# Mutating a nanobody against a Saprospirales heme-binding protein

The target is a heme-binding protein from Saprospirales, possibly a single domain of it.

Target sequence: MKNILFLFLLILICINAGKAQETQPTFDLTLQGANQIMAAAVQYATSHHAPGAAITIVDDAGTMVLMQRMDGTFLISSEISYHKAQSAALFRFPTSKLEDNINNGRFALLSTGETSLKGGIPIVYHNNVIGAIGVSGAATADQDVEIATAGLTAAFLNEQ

Starting nanobody, numbered sequentially: QVQLVESGGGLVQAGGSLRLSCAASGYTSNIPIAGWFRQAPGKEREGVAAMIGIDGSALYADSVKGRFTISRDKGKNTVYLQMDSLKPEDTATYYCAALVETESGREYTQWGQGTQVTVSS

Folding the sequences together gives this model.
Amino acid sequence: MKNILFLFLLILICINAGKAQETQPTFDLTLQGANQIMAAAVQYATSHHAPGAAITIVDDAGTMVLMQRMDGTFLISSEISYHKAQSAALFRFPTSKLEDNINNGRFALLSTGETSLKGGIPIVYHNNVIGAIGVSGAATADQDVEIATAGLTAAFLNEQ
Amino acid sequence: QVQLVESGGGLVQAGGSLRLSCAASGYTSNIPIAGWFRQAPGKEREGVAAMIGIDGSALYADSVKGRFTISRDKGKNTVYLQMDSLKPEDTATYYCAALVETESGREYTQWGQGTQVTVSS
Repeated sequence: MKNILFLFLLILICINAGKAQETQPTFDLTLQGANQIMAAAVQYATSHHAPGAAITIVDDAGTMVLMQRMDGTFLISSEISYHKAQSAALFRFPTSKLEDNINNGRFALLSTGETSLKGGIPIVYHNNVIGAIGVSGAATADQDVEIATAGLTAAFLNEQ
Repeated sequence: QVQLVESGGGLVQAGGSLRLSCAASGYTSNIPIAGWFRQAPGKEREGVAAMIGIDGSALYADSVKGRFTISRDKGKNTVYLQMDSLKPEDTATYYCAALVETESGREYTQWGQGTQVTVSS
């Protein structure tokens, strides 16, 4: 009886040791994390006198977690900020890379159907994309990127 | 490959100052964010300060606001942490870190090896 129980325990240990290839752990962006990122982005937009900003945060699958549109922002910006965030999450790199590639002649990227406007940036934690932030409706596309980067800096400081 | 090297750590009396430097080297892609972290013995590593872009904007941990200043040399790939009014609780290993964007657009965090700061009473 005692030896049989010890053998079952050893078998369970061995079974668990071999399962790294079937699954892997990931990090999920929480609402609290999304709120911290949002607060940093809004503060940056306000302190730098952006005429507006719509800011969307999505998870790593491109699903909306949080969106805020500052008063006075062009109404289309809410939807564009969401699409920028989705593209950054799904491509796992900044949408500026998509825009730059199109501007440099890689027009076939338009066939993906994904938003290729700069202002979407992946949120990285422990070298994993856990979501993305998208910004639209600032003074320029470059200011959209600056606001998004300010939000991302809050996530960067939470690295451990 | 980006490499980050910290310098300027050491022993200082409480109320004193130190300036940490972080030099980036290698074939460098874009570095949209750079900053400083610290780890005291028996504690988790924590963010201290980070630069937002090139306009001098920064985020600070509450525990260092008003005492620490992050800055960047526009002519060099160097980030600084000016630490004033140092306290014994600032004693830690200080790490430089950067969010690196590769040519393909992939992003990852690169870490330095750390420099020791010890603040004596």

Every structure and effect here is predicted, and none comes from measurement.

## Ala50Gln

In CDR2, Ala50 packs against target Phe156 and Leu157. Is the Ala50Gln variant predicted to bind more strongly? No, far more weakly, and no reliable complex emerges. A long polar side chain probably cannot fit this snug hydrophobic spot.

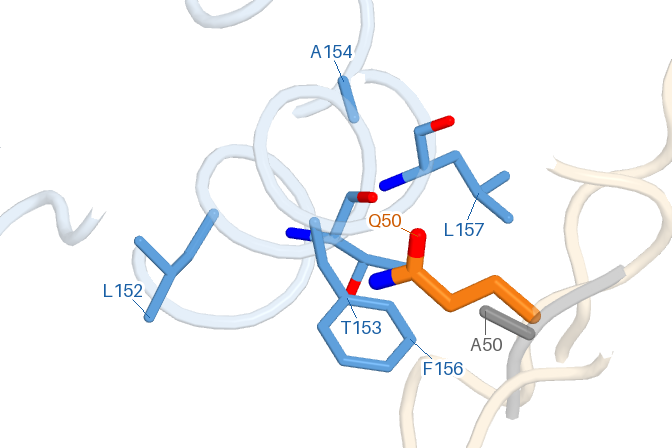
Ala50Gln overlaid on the earlier pose near target Phe156 and Leu157, with the old side chain gray, the new orange and target residues blue. Only one of the repeated predictions is pictured each time, with dashes for its possible hydrogen bonds; the text follows the consensus of the predictions, so the two can differ.

## Pro32Glu

Pro32, in CDR1, grazes target Thr149. Will the target be bound less tightly after Pro32Glu? Yes, much less tightly in the prediction, with no dependable placement. So faint a contact explains little; proline may instead shape the loop.

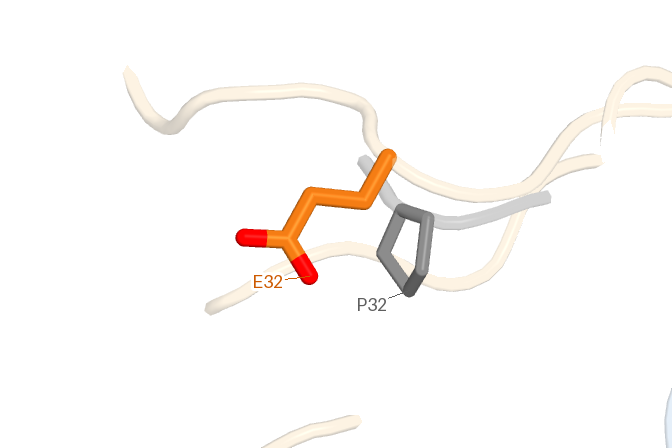
Pro32Glu, with no target residue close enough to draw.

## Gly35Arg

Gly35, in CDR1, brushes target Phe156. What does Gly35Arg do to predicted binding? It impairs it severely, leaving the pose uncertain. Glycine may leave room for the target's ring that arginine would fill.

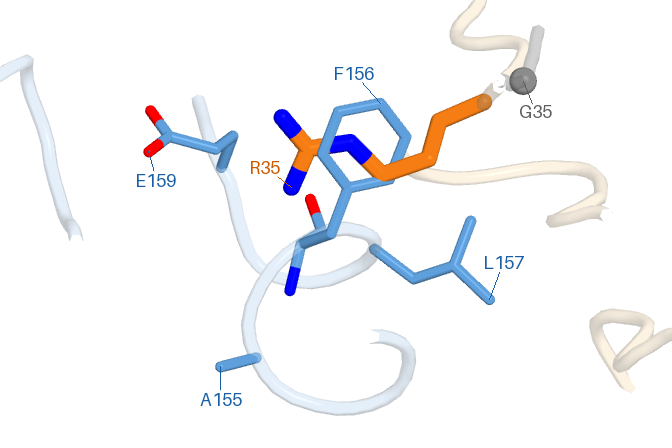
Gly35Arg overlaid on the earlier pose near target Phe156, Leu157 and Glu159.

## Ala34Gly/Gly105Ala

CDR1's Ala34 skims target Phe156, and CDR3's Gly105 skims target Arg92, Phe93, Pro94 and Lys97. Suppose both mutations were present: would the nanobody be a poorer binder? Yes, a far poorer one is predicted. Gly34 still skims Phe156 and Ala105 packs against Phe93 and Lys97, while binder Glu101 loses its packing on Lys97. Either mutation could disturb the backbone, and the starting design remains the running best.

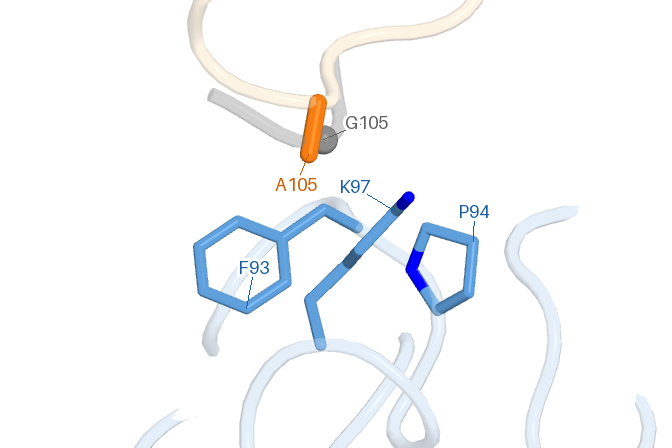
Gly105Ala with target Phe93, Pro94 and Lys97.

## Glu107Tyr

Glu107, in CDR3, rests on target Pro94. Is the Glu107Tyr variant predicted to bind more strongly? Yes, and it becomes the running best. Tyrosine keeps Pro94 and reaches target Ile121, Pro122, Val124 and Leu152. This nonpolar patch, spanning loop, strand and helix, plausibly suits a broad ring better than a carboxylate.

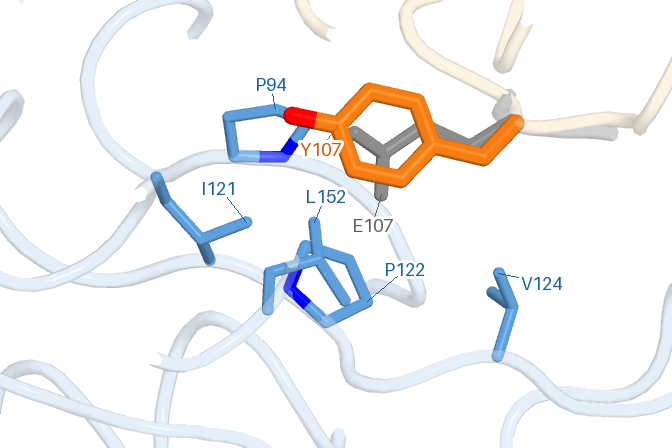
Glu107Tyr with target Pro94, Ile121, Pro122, Val124 and Leu152.

## Thr109Ile

CDR3's Thr109 hydrogen-bonds through its backbone to target Asn127. Will the target be bound less tightly after Thr109Ile? No, about equally tightly in the model, so Thr109 stays. Isoleucine keeps the bond, which needs no particular side chain, and adds packing on target Glu159, while binder Ile52 loses target Thr153.

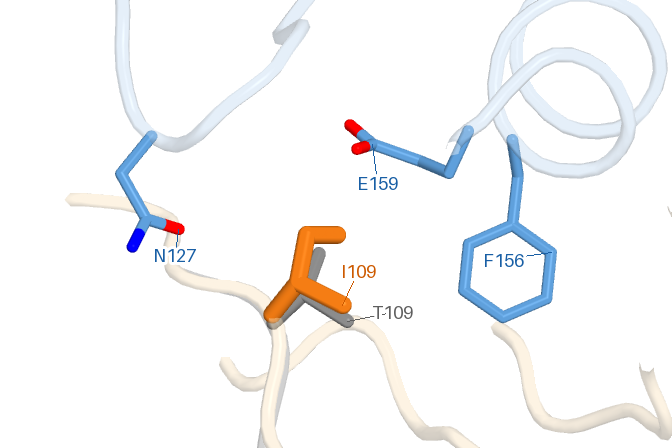
Thr109Ile with target Asn127, Phe156 and Glu159.

## Tyr107Phe

Binder Tyr107 covers the target patch from Pro94 to Leu152. How does Tyr107Phe affect predicted binding? Hardly at all, and tyrosine stays. Phenylalanine holds the same patch except for Leu152, suggesting that the ring matters more than the hydroxyl.

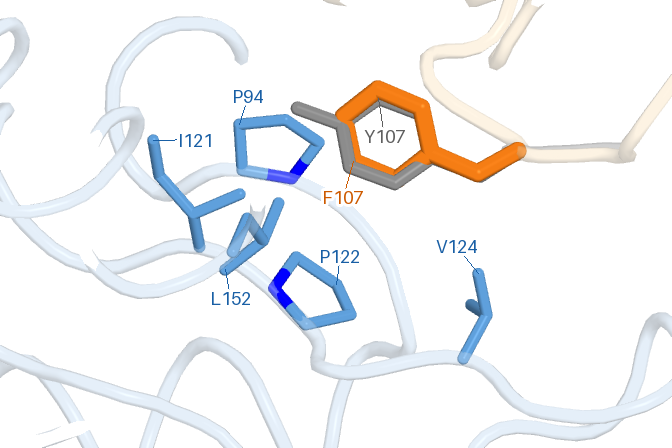
Tyr107Phe with target Pro94, Ile121, Pro122, Val124 and Leu152.

## Asp55Ile/Glu101Tyr

CDR2's Asp55 hydrogen-bonds to target Tyr44 and His48, close to the like-charged Glu146. CDR3's Glu101 now only grazes target Pro94 and Lys97. With both mutations, would this be a poorer binder? Yes, a much poorer one is expected. Ile55 packs on Glu146 and Tyr101 on target Phe93 and Pro94, but Asp55's bonds vanish and binder Tyr107 loses Ile121 and Leu152. These losses may outweigh relief of the charge repulsion.

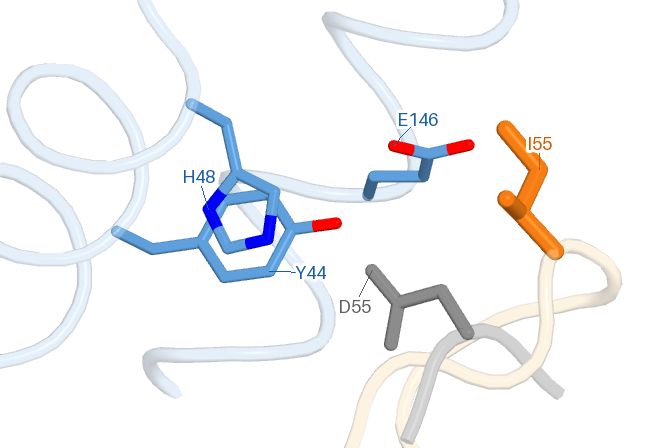
Asp55Ile with target Tyr44, His48 and Glu146.

## Ile33Val/Tyr108Arg

CDR1's Ile33 lies along a target helix at Thr149, Leu152, Thr153 and Phe156, while CDR3's Tyr108 brushes target Asn127. Is this variant predicted to bind more strongly? No, it appears comparable and is not kept. Valine gives up only Thr149, and arginine still just brushes Asn127, so the main hydrophobic packing seems preserved.

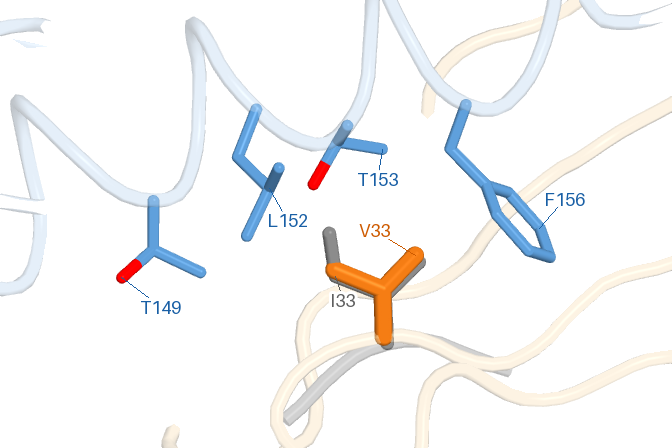
Ile33Val with target Thr149, Leu152, Thr153 and Phe156.

## Pro32Asn/Thr102Ile

CDR1's Pro32 and CDR3's Thr102 lightly touch target Thr149 and Lys97, respectively. Will the target be bound less tightly after both mutations? Yes, weaker binding is predicted. Neither new residue makes a lasting contact. CDR3 gains contacts elsewhere, but binder Ile33 loses Thr149 and Ala50 loses Phe156. This again fits a shaping role for proline, though Thr102Ile may contribute.

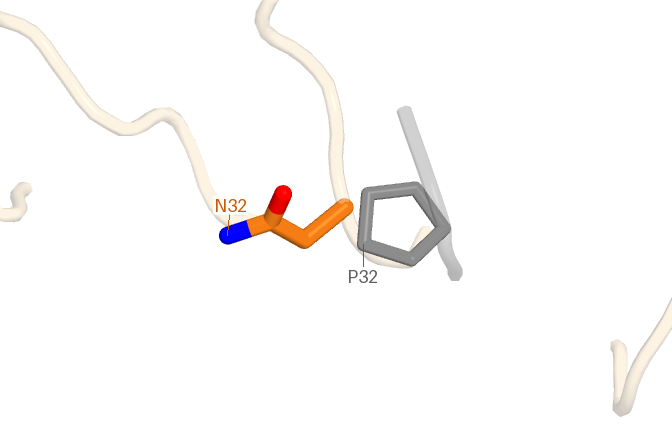
Pro32Asn, with no target residue near enough to show.

## Gly105Val/Tyr107Val

In CDR3, Gly105 skims target Arg92, Phe93, Pro94 and Lys97, and Tyr107 fills the nonpolar patch. What do two valines do to predicted binding? They impair it greatly. Val105 packs on Phe93 and Lys97, while Val107 reaches only target Phe93 and Val124. Losing the ring is a likely cost, but both variants replacing Gly105 fare badly, so the glycine may matter too.

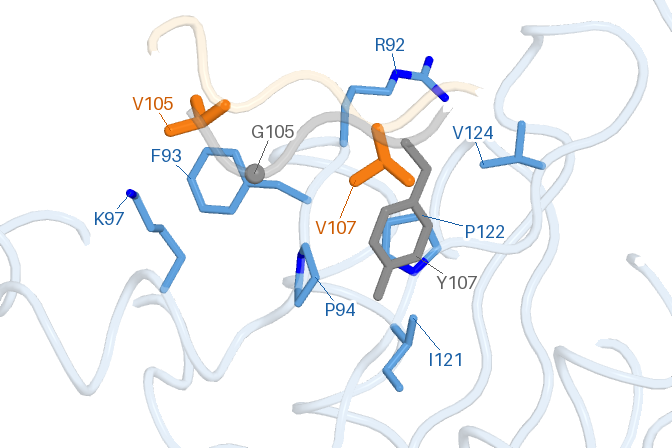
Gly105Val/Tyr107Val with target Phe93, Pro94, Lys97 and Val124.

## Gly35Val/Arg106Thr

CDR1's Gly35 sits by target Phe156, and CDR3's Arg106 grazes target Arg92 and Phe93. Suppose both were mutated: would binding suffer? Yes, heavily in the prediction, which finds no convincing pose. Even valine may crowd position 35, although Arg106Thr cannot be excluded as a cause.

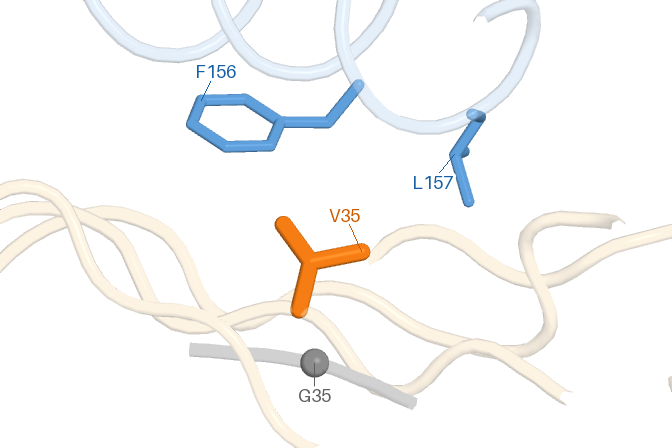
Gly35Val with target Phe156 and Leu157.

## Ser57Asp/Leu99Val

CDR2's Ser57 packs on target Tyr44 and hydrogen-bonds to His48. CDR3's Leu99 contacts target Leu152 and Phe156. Is this variant predicted to bind more strongly? No, much more weakly. Asp57 bonds to and packs on His48, but binder Asp55 loses both its hydrogen bonds, and Val99 no longer reaches Leu152. Neighboring carboxylates and thinner hydrophobic packing could each be responsible.

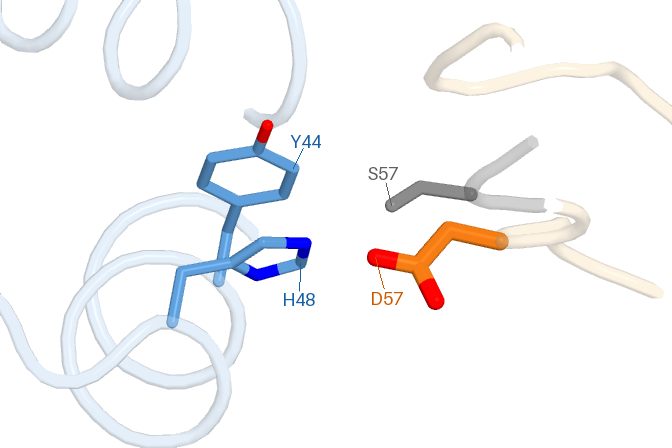
Ser57Asp with target Tyr44 and His48.

## Ile52Met/Thr109Ile

CDR2's Ile52 packs on target Tyr44, Thr149, Ala150 and Thr153, and CDR3's Thr109 has its backbone bond to target Asn127. Will the target be bound less tightly after both mutations? No, more tightly in the model, and both enter the running best.

Met52 trades Thr153 for target Glu146. Ile109 keeps the backbone bond and packs on target Val124 and Glu159. Since Thr109Ile alone changed little, the gain probably comes from methionine, perhaps helped by Ile109. Its flexible, unbranched chain may settle better between the target's helices.

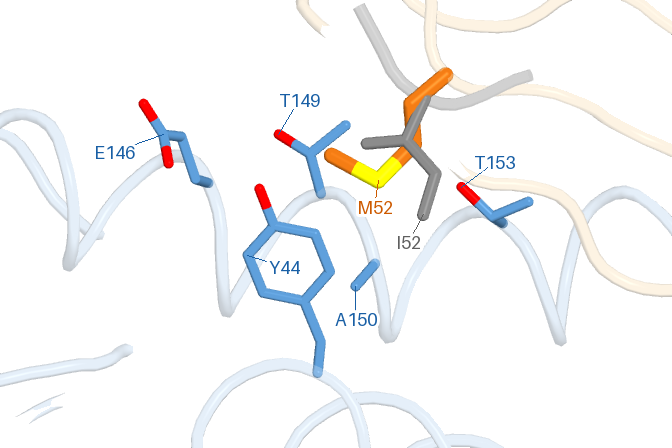
Ile52Met with target Tyr44, Glu146, Thr149, Ala150 and Thr153.

## Ser57Asn/Ile109Ser

Binder Ser57 now rests on target Tyr44, while Ile109 contacts target Val124, Glu159 and Asn127. What happens to predicted binding with this pair? It weakens. Asn57 keeps Tyr44, but Ser109 retains only the backbone bond, and binder Asp55 loses its bond to His48. Either lost packing at 109 or disturbance around 57 could explain it.

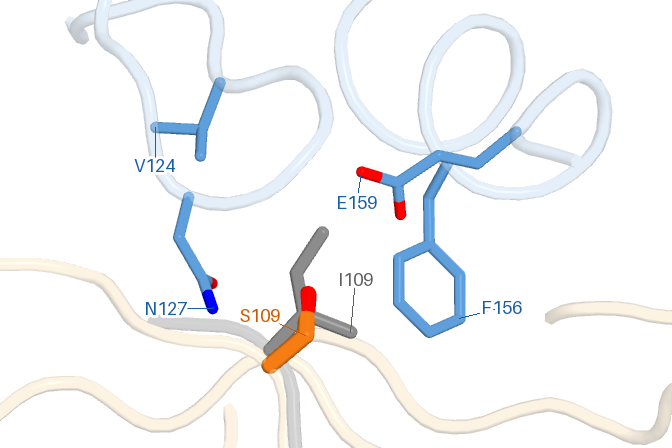
Ile109Ser with target Val124, Asn127, Phe156 and Glu159.

## Tyr108Trp

CDR3's Tyr108 makes only glancing contact with target Asn127. Would Tyr108Trp make a poorer binder? No, it is predicted to be about as good, and tyrosine stays. Tryptophan packs on Asn127, but covering a polar loop residue probably earns little.

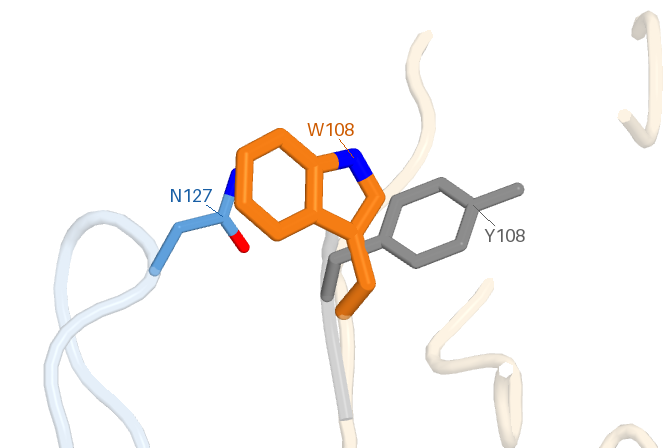
Tyr108Trp with target Asn127.

## Gly35Tyr/Ser57Ala

Binder Gly35 borders target Phe156, and Ser57 leans on target Tyr44. Is this variant predicted to bind more strongly? No, far more weakly. Ala57 keeps Tyr44, and Tyr35 packs on target Thr153 and hydrogen-bonds to the Leu152 backbone. However, binder Ile33 loses Phe156, and framework Phe37 loses Leu157 and Glu159. Bulk at 35 probably pries the surfaces apart, consistent with the arginine and valine variants.

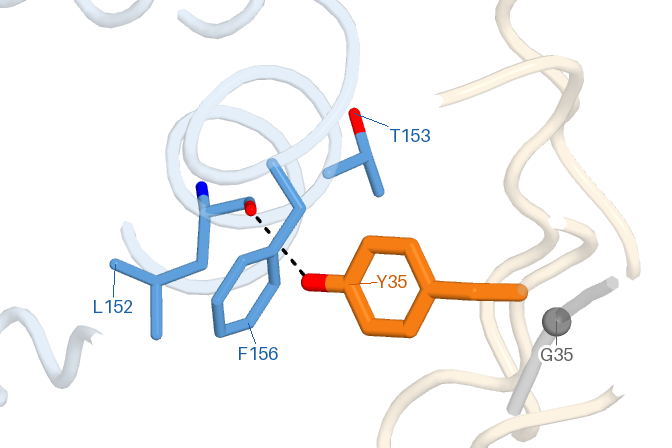
Gly35Tyr with target Leu152, Thr153 and Phe156.

## Ile33Leu/Leu99Ala

Binder Ile33 lines the helix from target Thr149 to Phe156, and Leu99 touches target Leu152 and Phe156. Will the target be bound less tightly after both mutations? Yes, according to the prediction. Leu33 keeps isoleucine's partners, but Ala99 holds only Phe156, and binder Tyr107 loses Pro122, Val124 and Leu152. Tyr107 also lost Pro122 in the Val99 variant, so leucine may support the ring.

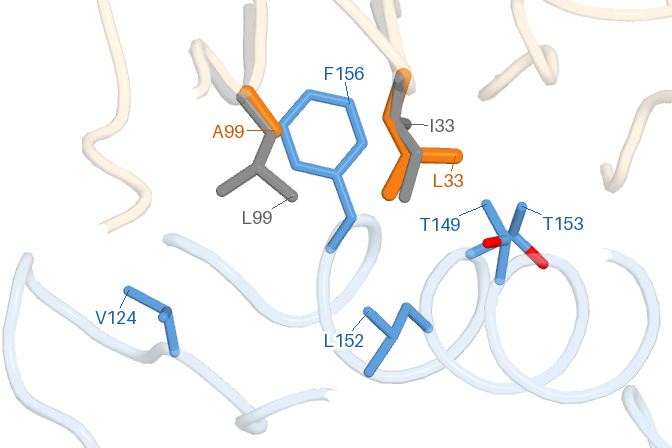
Ile33Leu/Leu99Ala with target Val124, Thr149, Leu152, Thr153 and Phe156.

## What this target wants

The best design overall is Ile52Met/Glu107Tyr/Thr109Ile. It is predicted to bind far better than the start, with a confidently modelled interface.

Final sequence: QVQLVESGGGLVQAGGSLRLSCAASGYTSNIPIAGWFRQAPGKEREGVAAMMGIDGSALYADSVKGRFTISRDKGKNTVYLQMDSLKPEDTATYYCAALVETESGRYYIQWGQGTQVTVSS

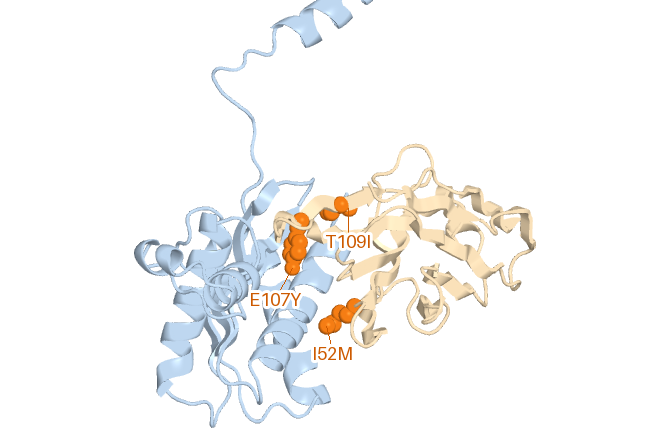
The final complex, with the target pale blue, the binder pale orange and side chains that differ from the start as orange spheres.

The predictions favor close hydrophobic packing around target Leu152, Thr153, Phe156 and Leu157, supplied by binder Ile33, Phe37, Ala50, Leu59, Ala97 and Leu99. Valine seems tolerated at 33, while position 99 appears to need leucine's reach.

They also favor an aromatic ring at binder position 107, over target Pro94, Pro122 and Val124, and methionine at 52, against target Tyr44 and the neighboring helix, accompanied by isoleucine at 109. Hydrogen bonds complete the interface: binder Asp55 to target Tyr44 and His48, binder Glu44 and Arg45 to target Gln160, and the backbones of binder 103 and 109 to target Lys97 and Asn127. Position 108 appears permissive.

The predictions argue against enlarging binder Gly35 or Ala50 and against replacing Pro32. Asp55, Ser57 and Gly105 also look best left alone, though that evidence comes only from paired mutations. New contacts are a poor trade when they displace the established packing.